# Substitutions in a nanobody against an MbtH-like protein

Target, an MbtH-like domain-containing protein: MTSVFDRDDIQFQVVVNHEEQYSIWPEYKEIPQGWRAAGKSGLKKDCLAYIEEVWTDMRPLSLRQHMDKAAG

Starting nanobody, numbered sequentially along the chain: QWQLVESGGGLVQAGGSLRLSCTASGFSFEYSRMAWYRQTAGNEREWVAFISLKGKTKYAKSVKGRFTISRDNAKNTVYLQMNSLKPEDTAVYYCATGSVLDARYSEIHWGQGTPVTVSS

In silico complex, binder last:
């Protein structure tokens, strides 16, 4: 038996939490508490490529807002 | 479970260099984004550097040009090469990880920290 996350042939969705951190989740499964749909779905590789492109700042949202204010 | 073990910290003179290592176990390192943070007493953790699954890097302005993050997926290890160290780099340095493969395990995980002291 293999994990669903080893599958390259099923639909995943990109999910995001309140600190703007991203991950993938099977499209058919209920999204875990603390996460919400980010509006992108597709095969594992497509979802991972999307995350790579849009999440370029690993800082939690709260730290990012503080640093952005300090930079002006 | 997940373990991150930082090493390489210590005492160094200003202008010197250190190389930090963070070795990971208990998860799929190749699907994990890796970062270094640092924290001084009484302050929030400050982001230092980031490396993506594909090896793209970003740096905080305060360390740009002096620090280099890299990863070795075969060794489950991320590195931080710190050159031209300044006393204001004194902090406890933390390795941080977040898998992007499974939301149940994608919240940020922290190592125990490795202290770095830069004396003038």
């Amino acid at each position: 038996m293999t994990s669903v996350f080893d599958r390259d042939d099923i639909q995943f969705q990109v999910v995001v939490n309140h600190e703007e951190q991203y991950s993938i989740w099977p499209e058919y499964k209920e999204i875990p508490q603390g996460w919400r749909a980010a509006g992108k779905s597709g095969l594992k590789k497509d979802c991972l490529a999307y995350i790579e492109e849009v999440w370029t700042d690993m800082r939690p949202l709260s730290l990012r807002q503080h640093m952005d204010k300090a930079a002006g | 479970q997940w373990q991150l073990v930082e090493s390489g910290g210590g005492l160094v003179q200003a202008g010197g260099s250190l190389r930090l290592s963070c070795t990971a176990s208990g998860f799929s390192f190749e699907y994990s984004r890796m970062a270094w943070y640092r924290q001084t007493a009484g302050n929030e953790r400050e982001w230092v550097a980031f490396i993506s699954l594909k090896g793209k890097t970003k740096y905080a302005k305060s360390v740009k040009g002096r620090f280099t993050i890299s990863r070795d997926n075969a060794k489950n290890t991320v590195y931080l090469q710190m050159n031209s160290l300044k006393p204001e780099d004194t902090a406890v340095y933390y390795c941080a990880t977040g898998s992007v493969l499974d939301a149940r395990y994608s919240e940020i995980h922290w190592g125990q920290g490795t202290p770095v002291t830069v004396s003038s």

All structures and outcomes here were predicted computationally, and none was tested by experiment.

## 1. Lys56→Arg/Lys58→Arg/Arg104→Glu/Glu107→Gly

In the starting nanobody, Lys58 of CDR2 rested on target Thr56 and Arg104 of CDR3 on target Trp25, while Lys56 and Glu107 only grazed target Glu52 and Gln21, respectively. In this variant, predicted recognition of the target was poorer than in the parent sequence, which was retained. The complex could not be modelled reliably, so no single substitution could be blamed.

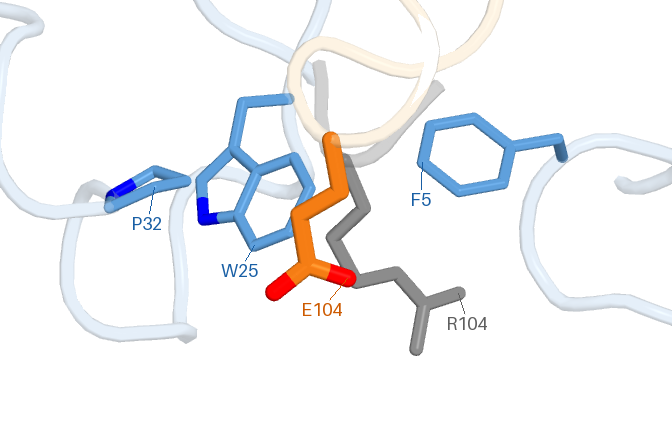
Arg104→Glu near target Phe5, Trp25 and Pro32, with the old side chain gray, the new one orange and target residues blue. Each close-up shows one of several predicted models, with close polar atoms joined by dashes; a bond that most other predictions lack is treated as absent in the text.

## 2. Ile108→Met

Ile108, in CDR3, lightly touched target Gln21 and Met58. The bottom line on Ile108→Met was essentially unaffected predicted binding, and the parent sequence stood. Methionine only brushed target Gln21, suggesting that a more flexible hydrophobic side chain found little extra to hold at this margin.

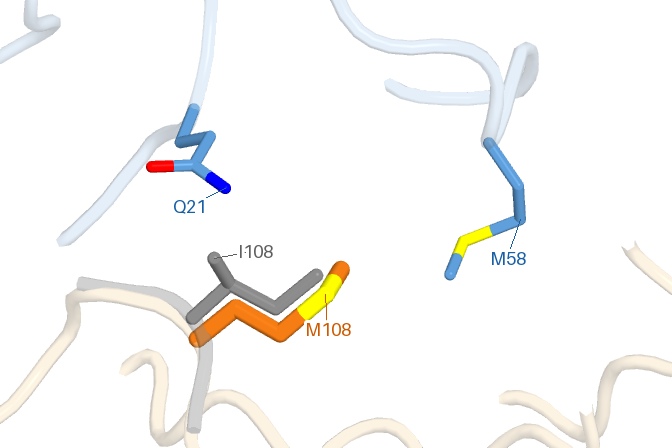
Ile108→Met beside target Gln21 and Met58.

## 3. Leu53→His/Ser99→Lys

Leu53 of CDR2 skimmed target Glu52, and Ser99 of CDR3 lay just within reach of target Tyr22 and Ser23. With both replaced, the binder was predicted to grip the target worse, and the pair was dropped. No dependable pose emerged. A long, charged lysine may have been hard to fit beside the target strand, but neither substitution was tried alone.

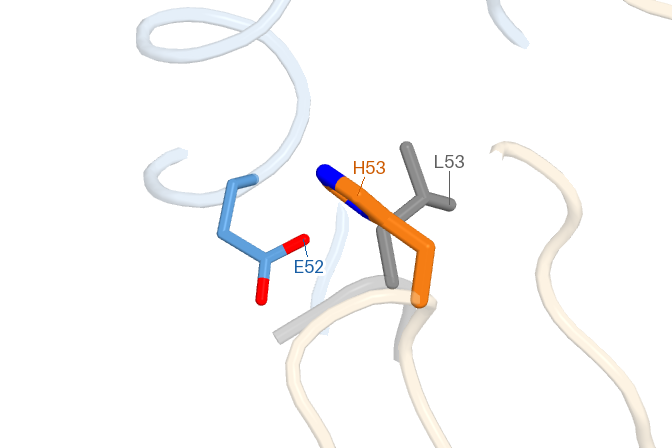
Leu53→His near target Glu52, with the variant superimposed on the parent's pose.

## 4. Lys54→Phe/Thr97→Ser

Lys54 of CDR2 lay against target Glu52, while Thr97 of CDR3 made marginal contact with target Met58. In this variant, predicted recognition about equalled that of the parent sequence, which was kept. Phe54 spread along the target helix over Leu48, Ala49 and Glu52, and Ser97 remained marginal. Elsewhere, binder Glu44 gained a hydrogen bond to target His66, and binder Ile108 met target Pro60. The added contacts brought no evident advantage.

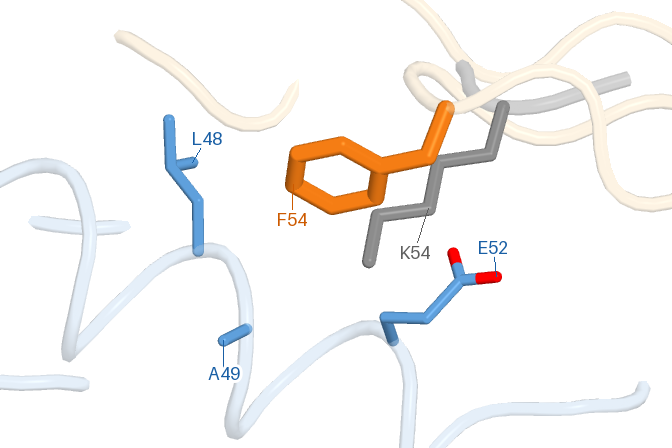
Lys54→Phe alongside target Leu48, Ala49 and Glu52.

## 5. Arg33→Glu/Lys58→Leu/Asp102→Met/Ser106→Leu

Arg33 of CDR1 hydrogen-bonded to the backbone of target Trp55 and leaned on that residue and Met58; binder Lys58 touched target Thr56. In CDR3, the Asp102 backbone and Ser106 both hydrogen-bonded to target Ser23, and the two residues contacted target Phe5 and Trp35, respectively. The net result was far poorer predicted binding, and the variant was discarded. It had no trustworthy pose, plausibly because several separate footholds were disturbed together.

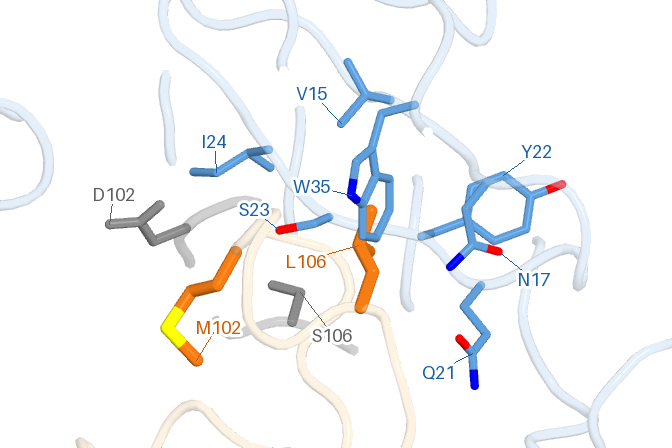
Asp102→Met/Ser106→Leu near target Gln21, Ser23, Ile24 and Trp35, with the variant overlaid on the parent's pose.

## 6. Arg104→Trp

This substitution changed only the CDR3 arginine that lay against target Trp25. With tryptophan there, the binder's predicted grip was worse, so Arg104 stayed. The binder's placement was too uncertain to read contacts from. Arginine can lay its flexible chain and flat cationic head against an aromatic ring, and a rigid, neutral indole may have been a poor replacement.

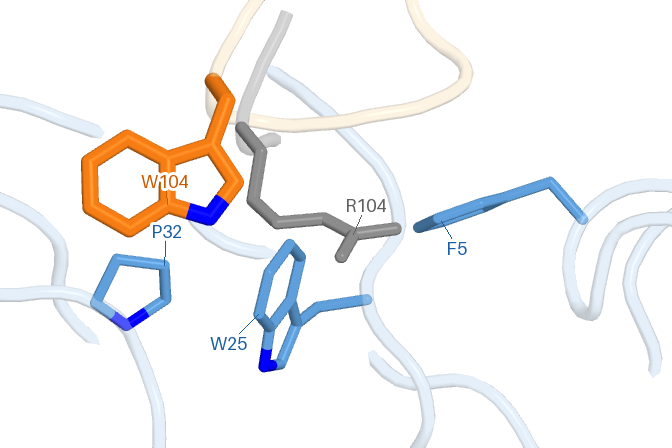
Arg104→Trp near target Phe5, Trp25 and Pro32.

## 7. Ala35→Val/Lys56→Asn

Ala35 of CDR1 just reached target Met58, as Lys56 of CDR2 did target Glu52. Modelled recognition in this variant was level with the parent sequence, and neither substitution was adopted. Valine sat more fully against target Met58 and binder Ile108 settled on target Gln21, but Asn56 held no persistent contact. Either these changes mattered little or they offset each other.

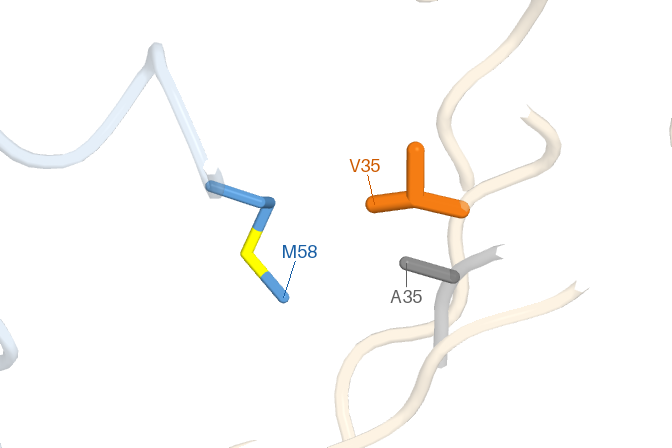
Ala35→Val next to target Met58.

## 8. Leu53→Ile/Lys54→Glu/Ala96→Asp/Leu101→Thr

In CDR2, Leu53 grazed target Glu52 and Lys54 rested on it; in CDR3, Ala96 grazed target Met58 and Leu101 contacted target Phe5 and Lys44. The upshot was poorer predicted binding, leaving the parent sequence in place. With no reliable complex, the cause remained open. Placing a carboxylate near target Glu52 and shrinking the hydrophobic side chain by target Phe5 were both plausible costs.

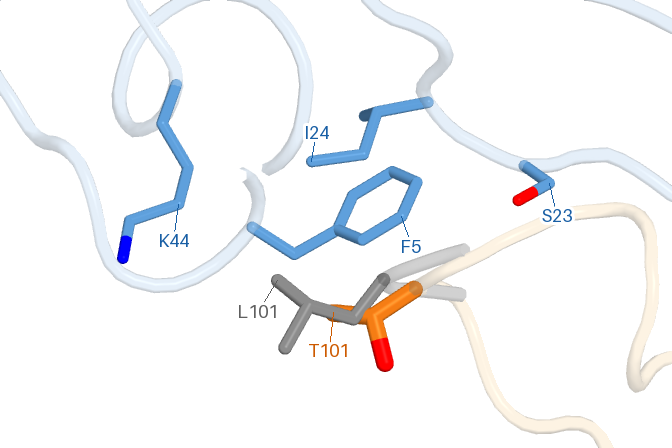
Leu101→Thr near target Phe5, Ser23, Ile24 and Lys44.

## 9. Arg33→Tyr/Gly98→Phe

Binder Arg33 lay across target Trp55 and Met58, bonding to the Trp55 backbone, whereas Gly98 of CDR3 scarcely reached target Met58. With these two aromatics, the binder was predicted to grip the target far better, and the variant became the parent sequence.

Tyr33 nestled against target Ile51, Trp55 and Met58 and hydrogen-bonded to Glu52, while Phe98 met target Gln21 and Trp55. Binder Ile108 gained contact with target Pro60, although binder Val100 lost target Leu48. The rings probably covered the largely hydrophobic surface around target Trp55 better than a charged chain and a glycine could, though their separate contributions were not resolved.

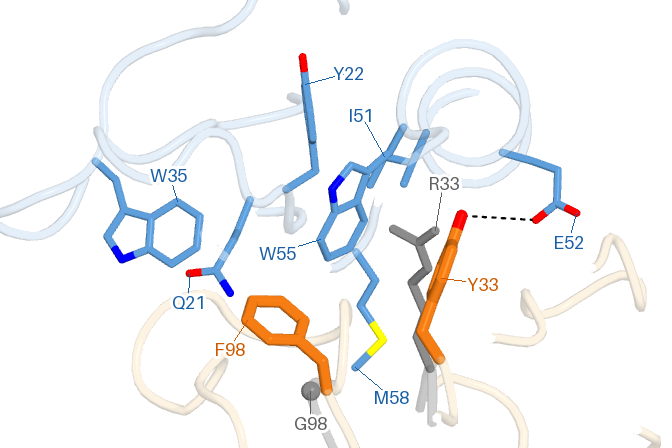
Arg33→Tyr/Gly98→Phe among target Gln21, Ile51, Glu52, Trp55 and Met58.

## 10. Ser32→Tyr/Lys58→Arg

In the new parent, Ser32 of CDR1 had no consistent target contact, and Lys58 only skirted target Thr56 and Asp57. Predicted recognition was poorer in this variant, which was set aside. Tyr32 still found no stable partner, while Arg58 lay on target Thr56. These contacts did not explain the decline.

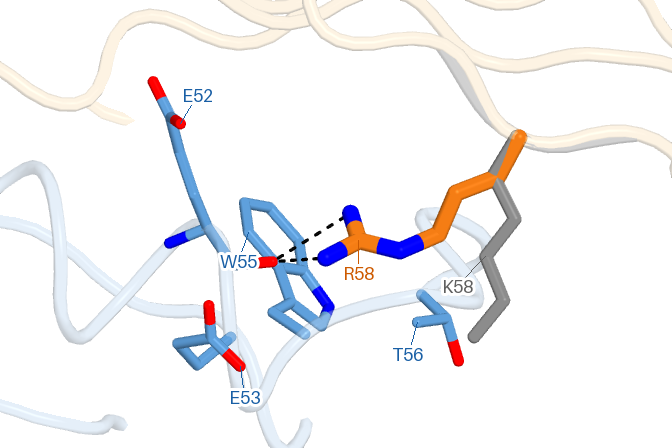
Lys58→Arg near target Glu52, Glu53, Trp55 and Thr56, with the parent superimposed on the variant's pose.

## 11. Leu53→Tyr/Lys56→Ile

Both CDR2 residues lightly touched target Glu52, and Leu53 also brushed target Leu48. On balance, predicted binding was poorer, and the parent sequence was kept. Yet Tyr53 lay more fully on both target residues, and Ile56 still grazed Glu52. Binder Tyr33 gained a hydrogen bond to the target Glu52 backbone, and binder Tyr37 and Lys58 engaged target Arg59 and Thr56, respectively. Losing a positive charge beside the acidic helix may have outweighed these additions.

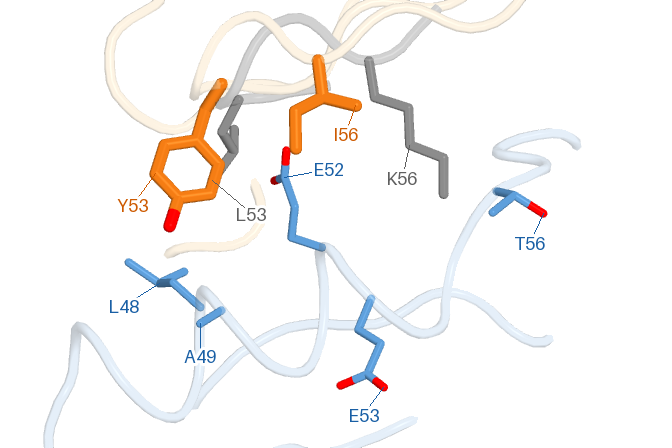
Leu53→Tyr/Lys56→Ile beside target Leu48, Ala49, Glu52, Glu53 and Thr56.

## 12. Phe50→Pro/Phe98→Tyr

Phe50 of CDR2 covered target Thr56, Asp57 and Met58, and binder Phe98 contacted target Gln21 and Trp55. With this pair, the binder's predicted grip was about the same, so the parent sequence continued. Pro50 retained only target Met58. Tyr98 preserved the ring's contacts and added target Tyr22, including a hydrogen bond to its backbone, while binder Val100 lost target Trp55. Gains and losses may have cancelled.

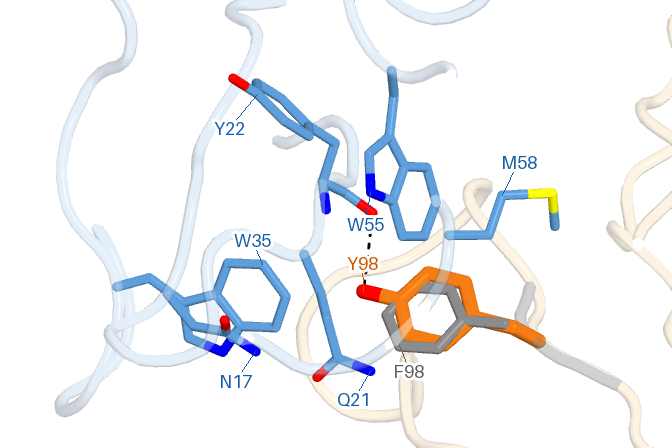
Phe98→Tyr among target Gln21, Tyr22, Trp35 and Trp55.

## 13. Phe50→Glu

Here binder Phe50, lying over the target loop from Thr56 to Met58, was replaced alone. In the Phe50→Glu variant, predicted recognition improved over the parent sequence, and the substitution was carried forward.

Glu50 contacted target Asp57 and Met58 and hydrogen-bonded to the Met58 backbone. Binder Tyr33 exchanged its hydrogen bond to target Glu52 for bonds to the backbones of Ile51 and Trp55. The binder's Leu53 backbone now bonded to target Glu52, while Ile108 lost target Pro60. Better pairing with the target's main chain apparently outweighed the like charge of nearby target Asp57.

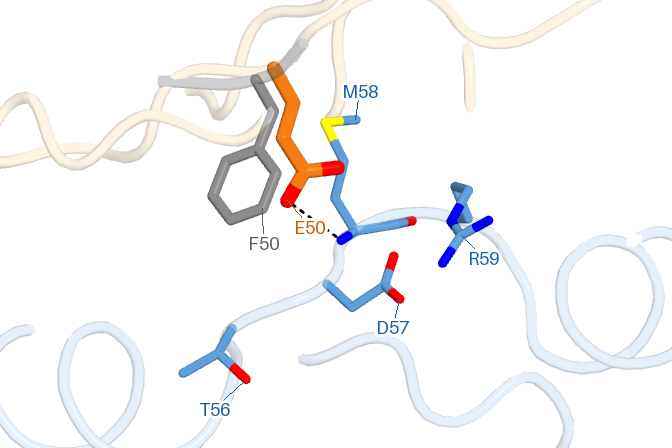
Phe50→Glu against target Thr56, Asp57, Met58 and Arg59.

## 14. Lys56→Arg/Thr97→Ala/Leu101→Ile/Glu107→Arg

Binder Lys56 still only grazed target Glu52. In CDR3, Leu101 rested on target Phe5, and Thr97 and Glu107 lacked lasting contacts. The bottom line was improved predicted binding, and all four substitutions entered the parent sequence.

Arg56 formed a salt bridge with target Glu52, hydrogen-bonded to the backbones of Glu52 and Trp55, and lay against Thr56. Ile101 contacted target Phe5, Ile24 and Lys44. Ala97 merely brushed target Met58, and Arg107 stayed unengaged. Arginine's multiple donors at 56 and isoleucine's branching at 101 were the likeliest explanations, although neither was isolated.

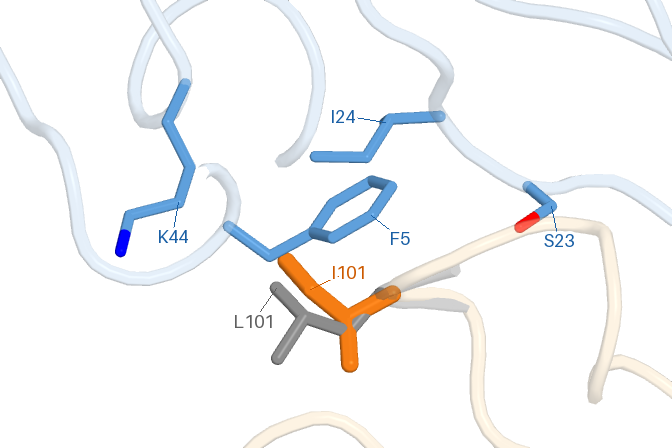
Leu101→Ile among target Phe5, Ser23, Ile24 and Lys44.

## 15. Glu50→Phe/Phe98→Gln/Ile101→Leu/Ile108→Thr

Binder Glu50 held the target Met58 backbone, Phe98 adjoined target Gln21 and Trp55, Ile101 spanned target Phe5, Ile24 and Lys44, and Ile108 again touched target Pro60. With these replaced, the binder was predicted to grip far worse, and the variant was rejected.

Phe50 contacted only target Thr56, Leu101 only target Phe5, and Thr108 hardly reached the target. Gln98 kept both target neighbours and hydrogen-bonded to Gln21. Among other shifts, binder Lys58 lost a salt bridge to target Asp57, and binder Ala103 a main-chain bond to target Ile24. Undoing the favorable Glu50 probably contributed, perhaps compounded by reduced hydrophobic surface in CDR3.

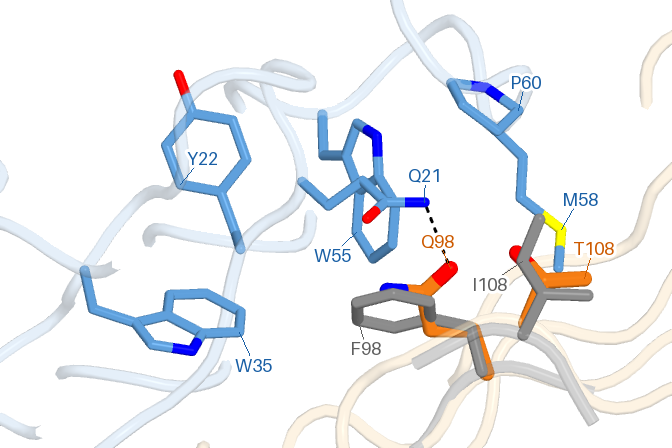
Phe98→Gln/Ile108→Thr near target Gln21, Trp55, Met58 and Pro60.

## 16. Ile108→Tyr

Ile108 of CDR3 sat against target Pro60. In the tyrosine variant, predicted recognition roughly matched that of the parent sequence, which was retained. Tyr108 contacted target Met58 and Pro60 and hydrogen-bonded to the Met58 backbone. Together with the earlier methionine, this suggested a position that tolerated large side chains without rewarding extra contact.

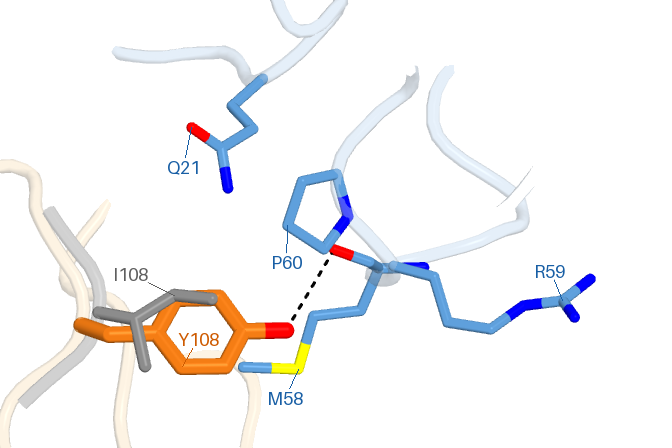
Ile108→Tyr beside target Gln21, Met58, Arg59 and Pro60.

## 17. Ser52→Thr/Lys54→Arg/Arg56→Gln/Ser106→Gly

Binder Ser52, the Lys54 backbone and Arg56 all hydrogen-bonded to target Glu52, while Ser106 bonded to target Ser23 and touched Trp35. The net result was poorer predicted binding, and the substitutions were not kept.

Thr52 preserved its bond and Arg54 lay on target Ala49 and Glu52, but Gln56 and Gly106 made only glancing contacts. Binder Tyr33 also lost its bonds to the target backbone. Losing the Arg56 salt bridge and these hydrogen bonds probably outweighed gains elsewhere, including contacts with target Leu48.

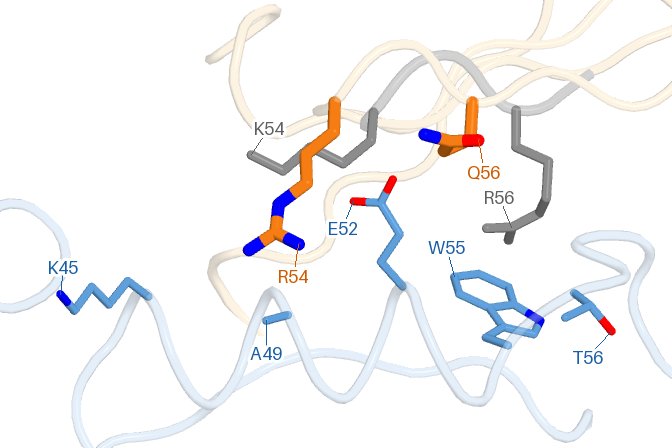
Lys54→Arg/Arg56→Gln near target Ala49, Glu52, Trp55 and Thr56.

## The best design and what the target favors

Variant 14 was the best overall, with far better predicted binding than the starting nanobody. It carried Arg33→Tyr/Phe50→Glu/Lys56→Arg/Thr97→Ala/Gly98→Phe/Leu101→Ile/Glu107→Arg, and its interface was modelled with confidence.

Final sequence: QWQLVESGGGLVQAGGSLRLSCTASGFSFEYSYMAWYRQTAGNEREWVAEISLKGRTKYAKSVKGRFTISRDNAKNTVYLQMNSLKPEDTAVYYCAAFSVIDARYSRIHWGQGTPVTVSS

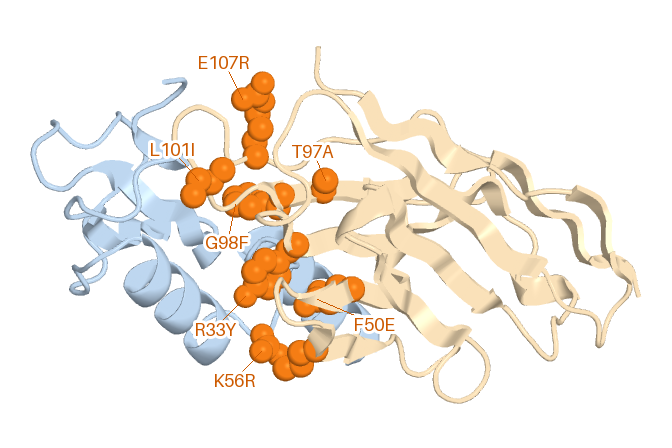
The final complex, with the target pale blue, the binder pale orange and side chains that differ from the start as orange spheres.

The predictions favored aromatic rings at binder positions 33 and 98, together covering the target surface around Trp55. Beside them, they favored polar groups able to reach the target backbone: glutamate at 50 for target Met58 and, less certainly, arginine at 56, which also joined binder Ser52 in holding target Glu52. In CDR3, the preferred design had Val100, Ala103 and Ser106 hydrogen-bonding along the target's Ser23–Ile24 strand, a branched hydrophobic residue at 101 against target Phe5, and arginine at 104 against target Trp25.

The predictions argued against tryptophan at binder position 104 and, from combined substitutions only, against glutamate at 33, glutamine at 98, threonine at 101 and removal of Ser106. Extra bulk at 35, 53, 54 or 108 added contacts, but the variants carrying it showed no gain in predicted binding.